User: What chemical problem does this site on an OmpA family protein from Ralstonia pose?

Reply: A binder has to cover greasy side chains, meet exposed backbone and accommodate a patch rich in acidic residues. All structures and binding changes here are computational predictions, unconfirmed by measurement.

User: The target sequence is: MVDLSFAPGSAQLTTAERVKLVRLLEMIKEKWCPLEGVGVSSHVDATEAADAPARAALAKKRADEVVSELKAFGVPSHILYAESDKHVARPLPWTGIVEVEAVGGSYQMPCPSPQNEHGFHVPVGH

The starting 64-residue minibinder, numbered separately, is: MRTTIVREPIVYEGVPWFAFQLFDEDTGTPVSPVMVILATQSTEEEARRRFLRMYRGYKRWRNR

Folding the sequences together gives this model.
């Protein structure tokens, strides 16, 4: 998992945060057999948006941006999930963070699961 | 009766990661996938709590 930080009120993914994604994904390509899922969770509170619809919209826009980047790096859409952020009226210690989690099997190589065109070992069907 | 087992931290190209997996104490078999957390962004204790939250989210997605 990596924490991606966003500036207050922004959904723009910076180069520094993109580097965190690359580090996660390169480690996964080498070490995971198989990659079973990638989860995206966005956290927004009242310090970033005045009302609940605005908080939900900002949370979704950030999550959509991160999902778009993950797809561009080659994460298959069928193992990619985004949870709706729990937007809250009170301040959070981790507001403005999008968490990207990766879940997988083991560090066993050679991997019996085939690599996709982007180098990820995806689960084999039955 | 399930436990979290902290796997040995992984260093990949100079970047440290915590690794977590739940095991069934009675059978000694894994009951969760392995999840990794960038070690420079949190303490191990914080990362373990986040792992449990992440695992619950993963289960909801898998069971939809």
């Amino acid at each position: 998992m990596v924490d991606l930080s966003f500036a207050p009120g922004s959904a723009q993914l910076t180069t520094a945060e993109r580097v965190k994604l690359v580090r996660l994904l390169e480690m996964i390509k080498e070490k995971w057999c198989p990659l079973e899922g990638v989860g995206v969770s966005s956290h927004v509170d009242a310090t970033e948006a005045a009302d609940a619809p605005a908080r939900a919209a900002l949370a979704k826009k950030r999550a959509d941006e991160v999902v778009s980047e993950l797809k561009a790096f080659g994460v298959p859409s069928h193992i990619l999930y985004a949870e709706s952020d729990k937007h809250v009226a009170r301040p959070l210690p981790w507001t403005g963070i999008v968490e990207v989690e990766a879940v997988g099997g083991s560090y066993q190589m050679p991997c019996p699961s085939p690599q996709n065109e982007h180098g990820f070992h995806v689960p084999v069907g039955h | 009766m399930r436990t979290t087992i902290v796997r040995e931290p992984i260093v990949y190209e100079g970047v440290p990661w915590f690794a977590f997996q739940l095991f069934d104490e009675d059978t000694g078999t894994p009951v969760s996938p392995v999840m990794v957390i960038l070690a420079t962004q949190s303490t191990e204790e914080e990362a373990r709590r986040r792992f449990l939250r992440m695992y619950r989210g993963y289960k909801r997605w898998r069971n939809r």

What does mutating the binder's isoleucine 37 to leucine do?

Reply: Ile37, in the third strand, rests against the target's Met1. The mutation is predicted to be harmless. Leucine keeps that contact, so either isomer seems adequate, and the parent sequence stays.

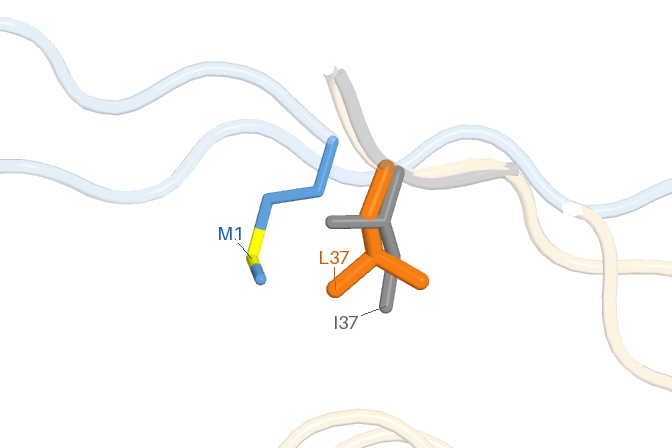
Isoleucine 37 to leucine beside target Met1, with the old side chain gray, the new one orange and target residues blue. Here and below, any dashes link polar atoms that lie close in one sampled model; a bond that most other predictions lack is treated as absent in the text.

User: What about methionine 54 to alanine with glycine 57 to arginine, in the binder's helix?

Reply: Met54 touches the target's Met1 and Glu101, while Gly57 only grazes its Tyr81 and Glu83. The pair is a predicted gain and enters the parent sequence. Ala54 keeps the Glu101 contact, and Arg57 hydrogen-bonds to target Ser41 and forms salt bridges with Glu99 and Glu101, while binder Arg53 loses its bridge to Glu99. Alanine may make room for arginine to reach these acids, though neither mutation is tested alone.

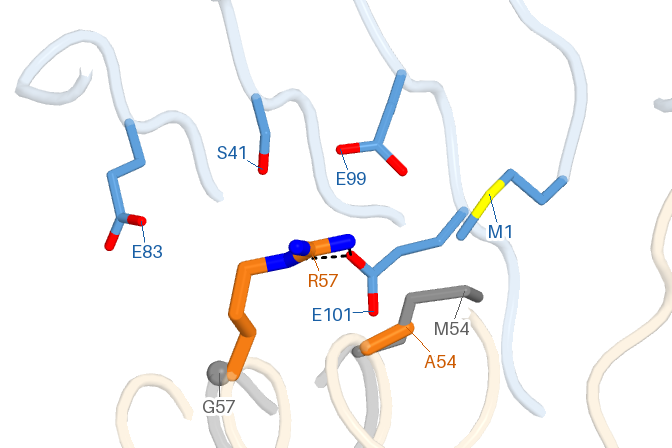
Methionine 54 to alanine and glycine 57 to arginine, with target Ser41, Glu99 and Glu101.

User: Tryptophan 17 to tyrosine with tryptophan 61 to histidine?

Reply: Trp17, in the second strand, covers the target's Val2, Arg23, Leu24 and Met27. Helical Trp61 lies against its Gly39, Tyr81, Glu83 and Glu101, hydrogen-bonding to Glu83. Predicted binding is about unchanged, so neither mutation is kept. Of those partners, Tyr17 retains only Met27 and His61 only Tyr81. A new salt bridge from binder Arg62 to target Glu36 may compensate.

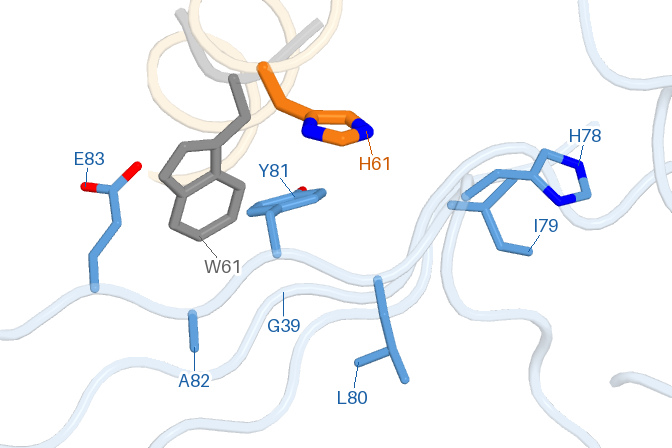
Tryptophan 61 to histidine near target Tyr81 and Glu83.

User: Methionine 35 to isoleucine with tyrosine 58 to phenylalanine?

Reply: Met35, in the third strand, touches the target's Glu101 and Val103, and helical Tyr58 its Glu36, Tyr81 and Val103. This is a better predicted binder and becomes the parent sequence. Ile35 touches only Val103, Phe58 keeps all its partners, and binder Arg62 reaches Tyr81. Isoleucine's preference for strands or a less polar ring beside Val103 could be responsible.

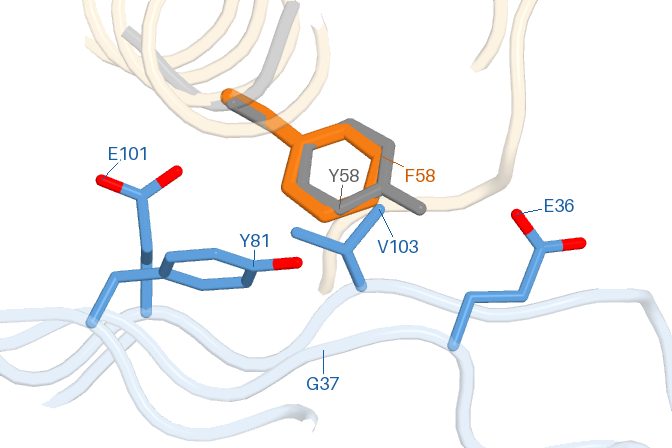
Tyrosine 58 to phenylalanine among target Glu36, Tyr81 and Val103.

User: Valine 15 to methionine with tryptophan 61 to phenylalanine?

Reply: Val15, in the second strand, meets the target's Arg23, and Trp61 sits as before. The pair is predicted to be neutral and is dropped. Met15 still meets Arg23, while Phe61 gives up the hydrogen bond and leans on target Ile79 and Tyr81, suggesting that another aromatic ring can serve.

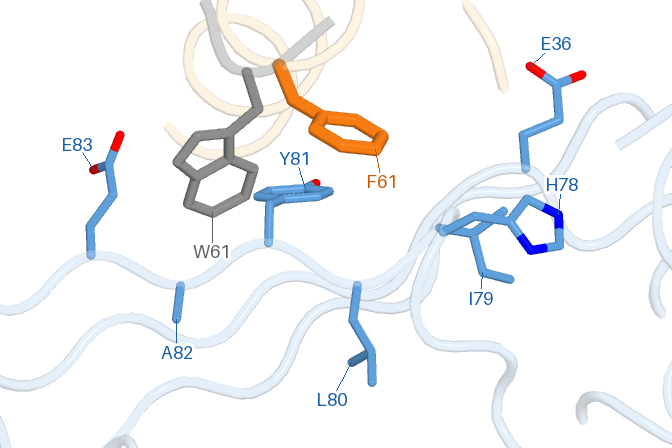
Tryptophan 61 to phenylalanine beside target Ile79 and Tyr81.

User: Valine 36 to proline?

Reply: Val36, in the third strand, makes a backbone hydrogen bond with the target's Met1 and nestles against its Met27 and Trp32. Proline is predicted to strengthen binding and joins the parent sequence. It preserves these contacts, and binder Ile10 now reaches target Lys31. Proline lacks an amide hydrogen but can still accept a bond through its carbonyl, and its ring may hold the backbone in the bound shape.

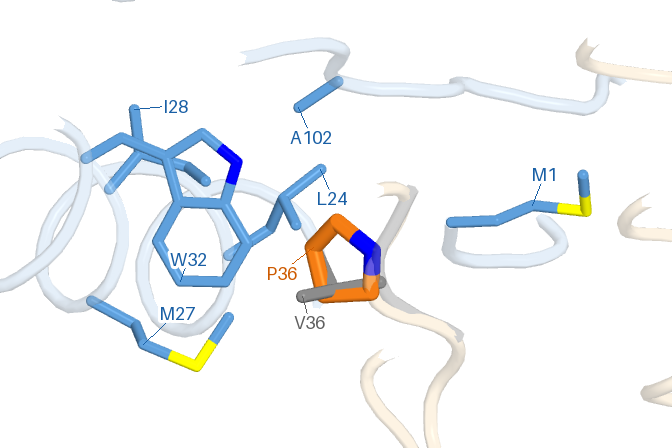
Valine 36 to proline near target Met1, Met27 and Trp32.

User: Threonine 4 to arginine?

Reply: Thr4, in the first strand, has no lasting contact with the target. Predicted binding hardly moves, and the parent sequence stands. Arginine finds no partner either.

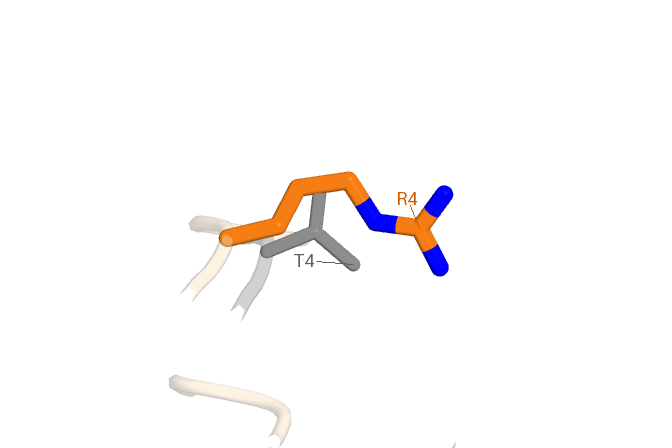
Threonine 4 to arginine, with no target residue close enough to draw.

User: Threonine 29 to arginine with tryptophan 61 to phenylalanine?

Reply: Loop residue Thr29 makes no stable target contact, whereas Trp61 lies over the target's Tyr81 and its neighbors. The combination is predicted to be harmless but is not retained. Arg29 stays unengaged, and Phe61 again settles against target Ile79 and Tyr81.

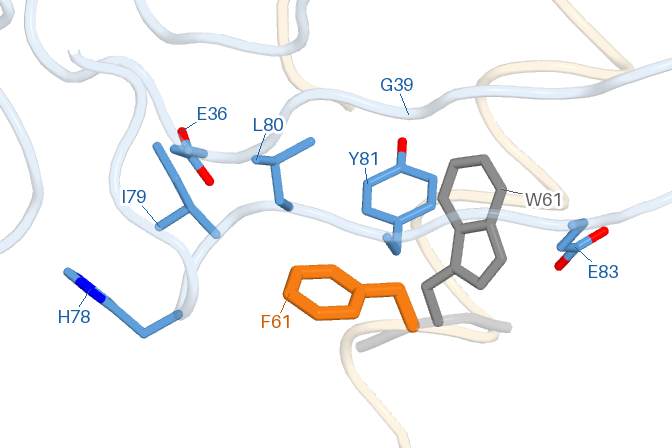
Tryptophan 61 to phenylalanine near target Ile79, Tyr81 and Glu83.

User: Glutamate 25 to alanine?

Reply: Glu25 occupies a loop without a regular target partner. There is no predicted gain or loss, so glutamate stays. Alanine is equally detached, suggesting that this charge matters little.

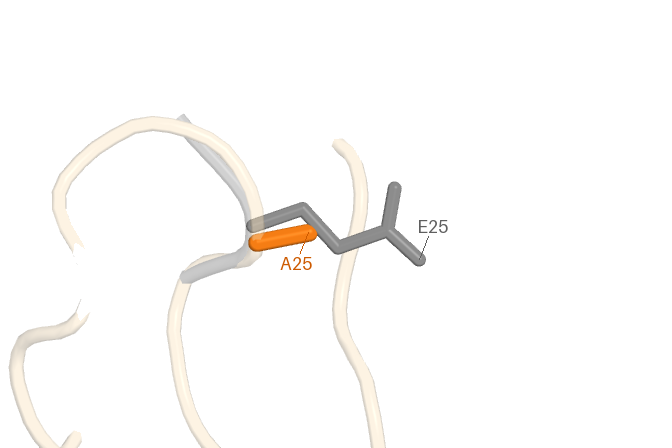
Glutamate 25 to alanine, with no target residue near enough to show.

User: Isoleucine 10 to phenylalanine with glutamine 41 to arginine?

Reply: Ile10, in the first strand, touches the target's Lys31 and Trp32. Loop residue Gln41 lies along its Val2 and Asp3, hydrogen-bonding to the backbone of Met1 and Asp3. The pair is predicted to weaken binding and is discarded. Phe10 adds target Met27, but Arg41 loses its hold, and binder Trp17 leaves target Arg23. The missing hydrogen bonds are a plausible cause.

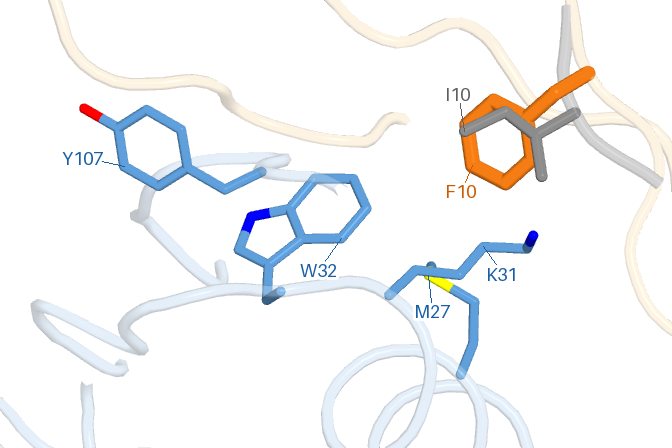
Isoleucine 10 to phenylalanine beside target Met27, Lys31 and Trp32.

User: Isoleucine 35 to tyrosine?

Reply: Ile35 rests on the target's Val103. Tyrosine makes a poorer predicted binder, so isoleucine remains. Tyr35 still touches Val103, and other binder residues even gain contacts, so contacts alone do not explain the result. The bulky ring may fit less comfortably.

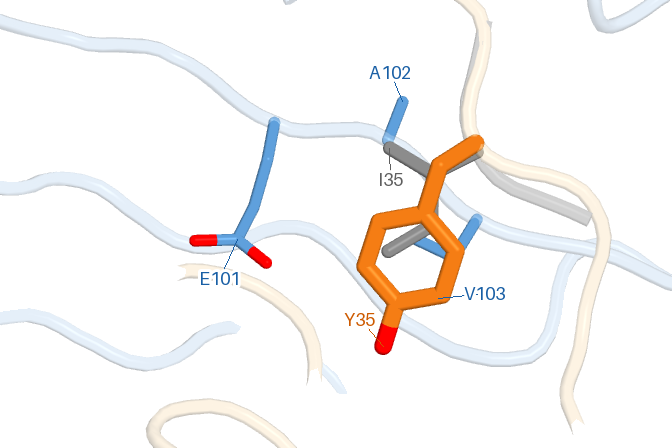
Isoleucine 35 to tyrosine near target Glu101 and Val103.

User: Isoleucine 35 to methionine with tryptophan 61 to alanine?

Reply: These residues cover the target's Val103 and its Tyr81 patch, respectively. The result is a predicted loss and is set aside. Met35 trades Val103 for target Glu101, and Ala61 keeps only Tyr81. Undoing the earlier mutation at 35, removing the ring at 61, or both could account for it.

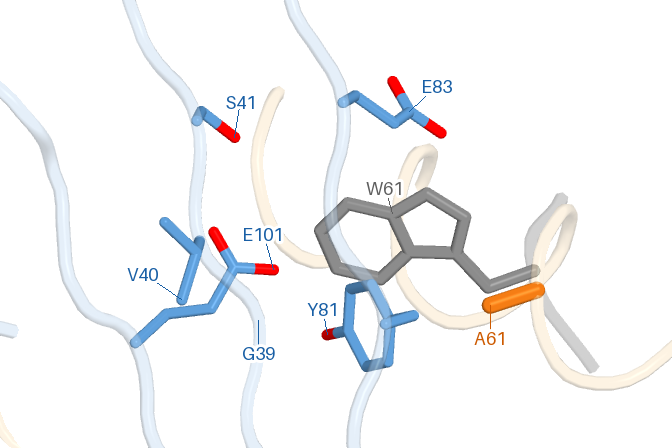
Tryptophan 61 to alanine opposite target Tyr81, Glu83 and Glu101.

User: Alanine 19 to arginine with alanine 54 to serine?

Reply: Ala19, in the second strand, just brushes the target's Trp32, and Ala54 touches its Glu101. This design is predicted to bind far more weakly and is dropped. Arg19 meets Trp32 and hydrogen-bonds to target Ser106, while Ser54 hydrogen-bonds to Glu101. However, binder Ile10 leaves target Lys31, and binder Glu13 approaches the like-charged target Glu30. The new bonds may not repay that repulsion and the burial of polar groups.

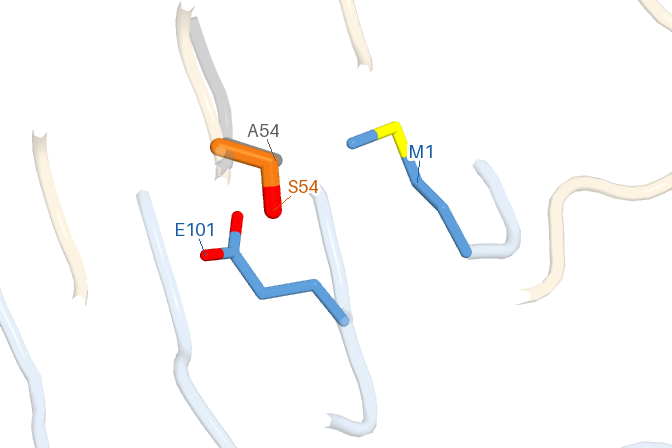
Alanine 54 to serine beside target Met1 and Glu101.

User: Glutamine 41 to arginine with alanine 54 to glutamine?

Reply: Gln41 grips the target's first residues, and Ala54 abuts its Glu101. The predicted loss is large, and the parent sequence holds. No reliable bound arrangement emerges, so contacts cannot be read. Arg41 accompanied a smaller loss earlier, which casts suspicion on Gln54.

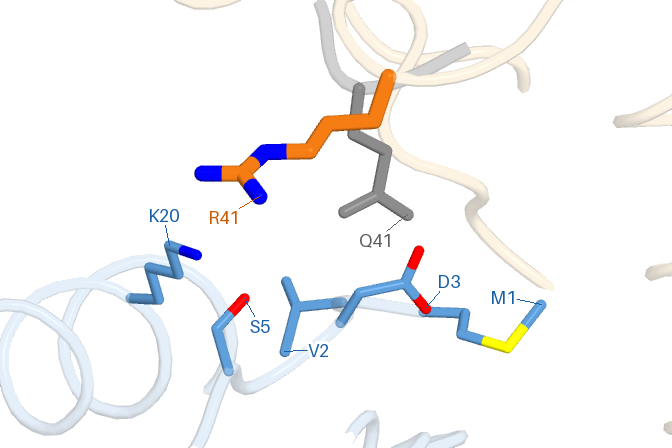
Glutamine 41 to arginine near target Met1, Val2 and Asp3.

User: Alanine 54 to tyrosine with arginine 60 to phenylalanine?

Reply: Ala54 faces the target's Glu101, and helical Arg60 forms a salt bridge with its Glu83. The pair is predicted to be very harmful and is not kept. The complex is too uncertain to interpret, though crowding at 54 and loss of the charge at 60 are both candidates.

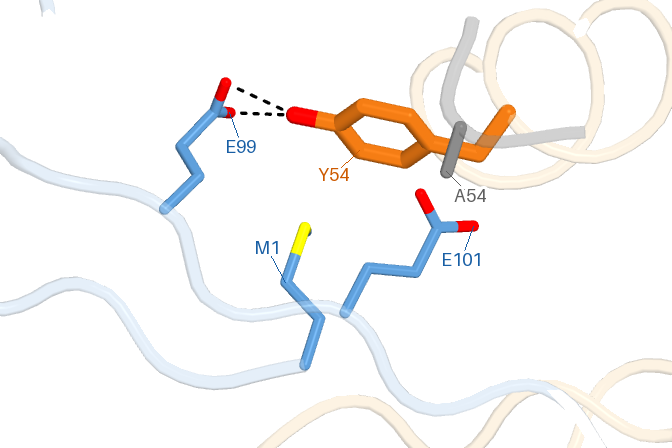
Alanine 54 to tyrosine near target Met1, Glu99 and Glu101.

User: Alanine 54 to asparagine with tryptophan 61 to histidine?

Reply: Both original residues touch the target's Glu101, with Trp61 also spanning its Gly39, Tyr81 and Glu83. This is a much poorer predicted binder and is discarded. Asn54 still meets Glu101, and His61 keeps Tyr81 and the Glu83 hydrogen bond. Histidine was tolerated in an earlier round, so asparagine is the likelier cause, perhaps by placing a larger polar group in a tight space.

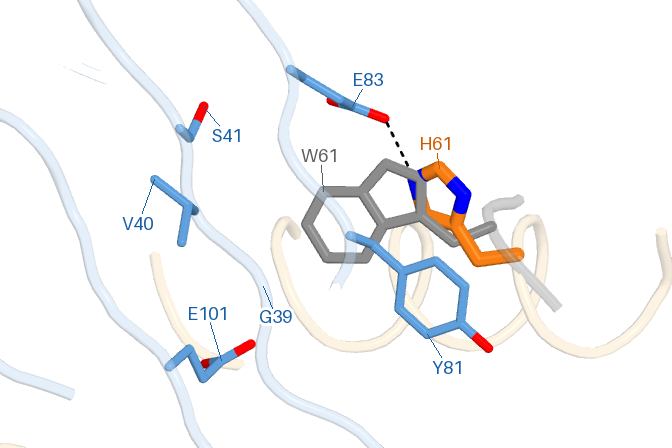
Tryptophan 61 to histidine among target Tyr81, Glu83 and Glu101.

User: Proline 33 to serine with glutamine 41 to proline?

Reply: Loop residue Pro33 touches the target's Val103, and Gln41 bonds to its backbone at Met1 and Asp3. Binding is predicted to weaken, leaving the parent sequence in place. Ser33 hydrogen-bonds to target Glu36 and touches Gly104, but Pro41 makes no lasting contact, again suggesting that glutamine's bonds matter.

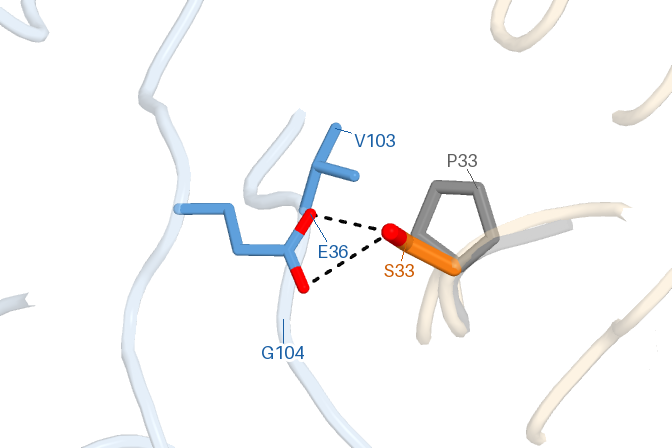
Proline 33 to serine near target Glu36, Val103 and Gly104.

User: Leucine 38 to serine with arginine 60 to alanine?

Reply: Leu38, in the third strand, pairs with the target's Met1 backbone and covers its Val2, while Arg60 bridges to its Glu83. The pair is a predicted loss and is not adopted. Ser38 keeps only the backbone bond, Ala60 is unengaged, and binder Gln41 loses Met1 and Val2. Lost nonpolar cover and the missing salt bridge may both contribute.

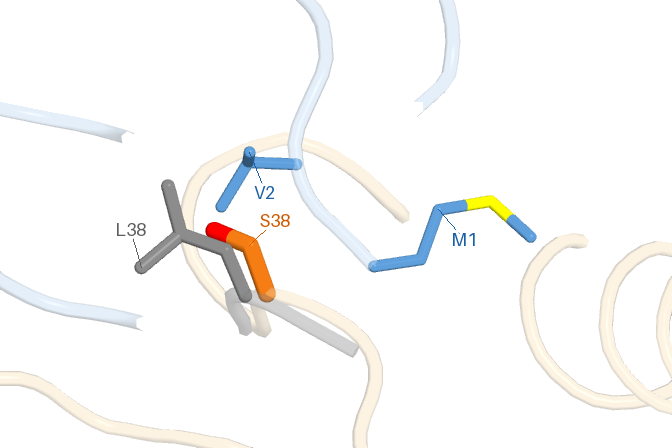
Leucine 38 to serine beside target Met1 and Val2.

User: Which design comes out best?

Reply: The parent sequence from round six, carrying Ile35, Pro36, Ala54, Arg57 and Phe58, is predicted to bind far more tightly than the start, with a confidently modelled interface: MRTTIVREPIVYEGVPWFAFQLFDEDTGTPVSPVIPILATQSTEEEARRRFLRAYRRFKRWRNR

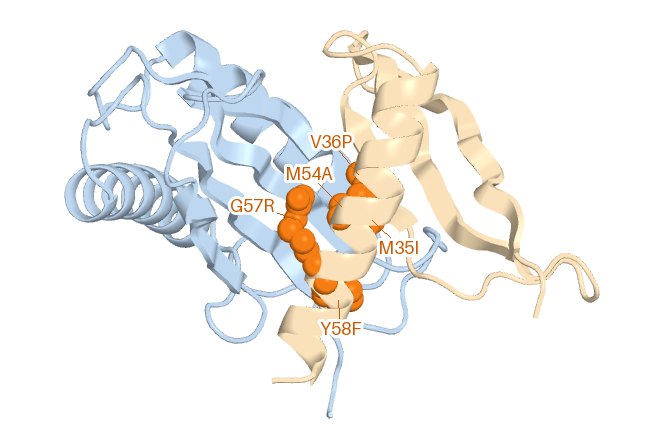
The whole final complex, with the target pale blue, the binder pale orange and side chains that differ from the start as orange spheres.

User: What does this target want from a binder?

Reply: The predictions favor a strand whose Val34, Pro36 and Leu38 bond to the target's backbone at Gly104 and Met1, followed by Gln41 securing target Met1 and Asp3. Nonpolar binder residues supply the cover: Pro36 over target Met27 and Trp32, Leu38 over Val2, and Ile35 and Phe58 around Val103.

On the binder's helix, they favor arginines at 50, 57 and 60 facing the target's Asp3, Glu99, Glu101 and Glu83, an aromatic ring at 61, and alanine at 54. They disfavor tyrosine at 35, replacing Gln41, and polar or bulky replacements for Ala54, although the evidence at 41 and 54 comes entirely from paired mutations.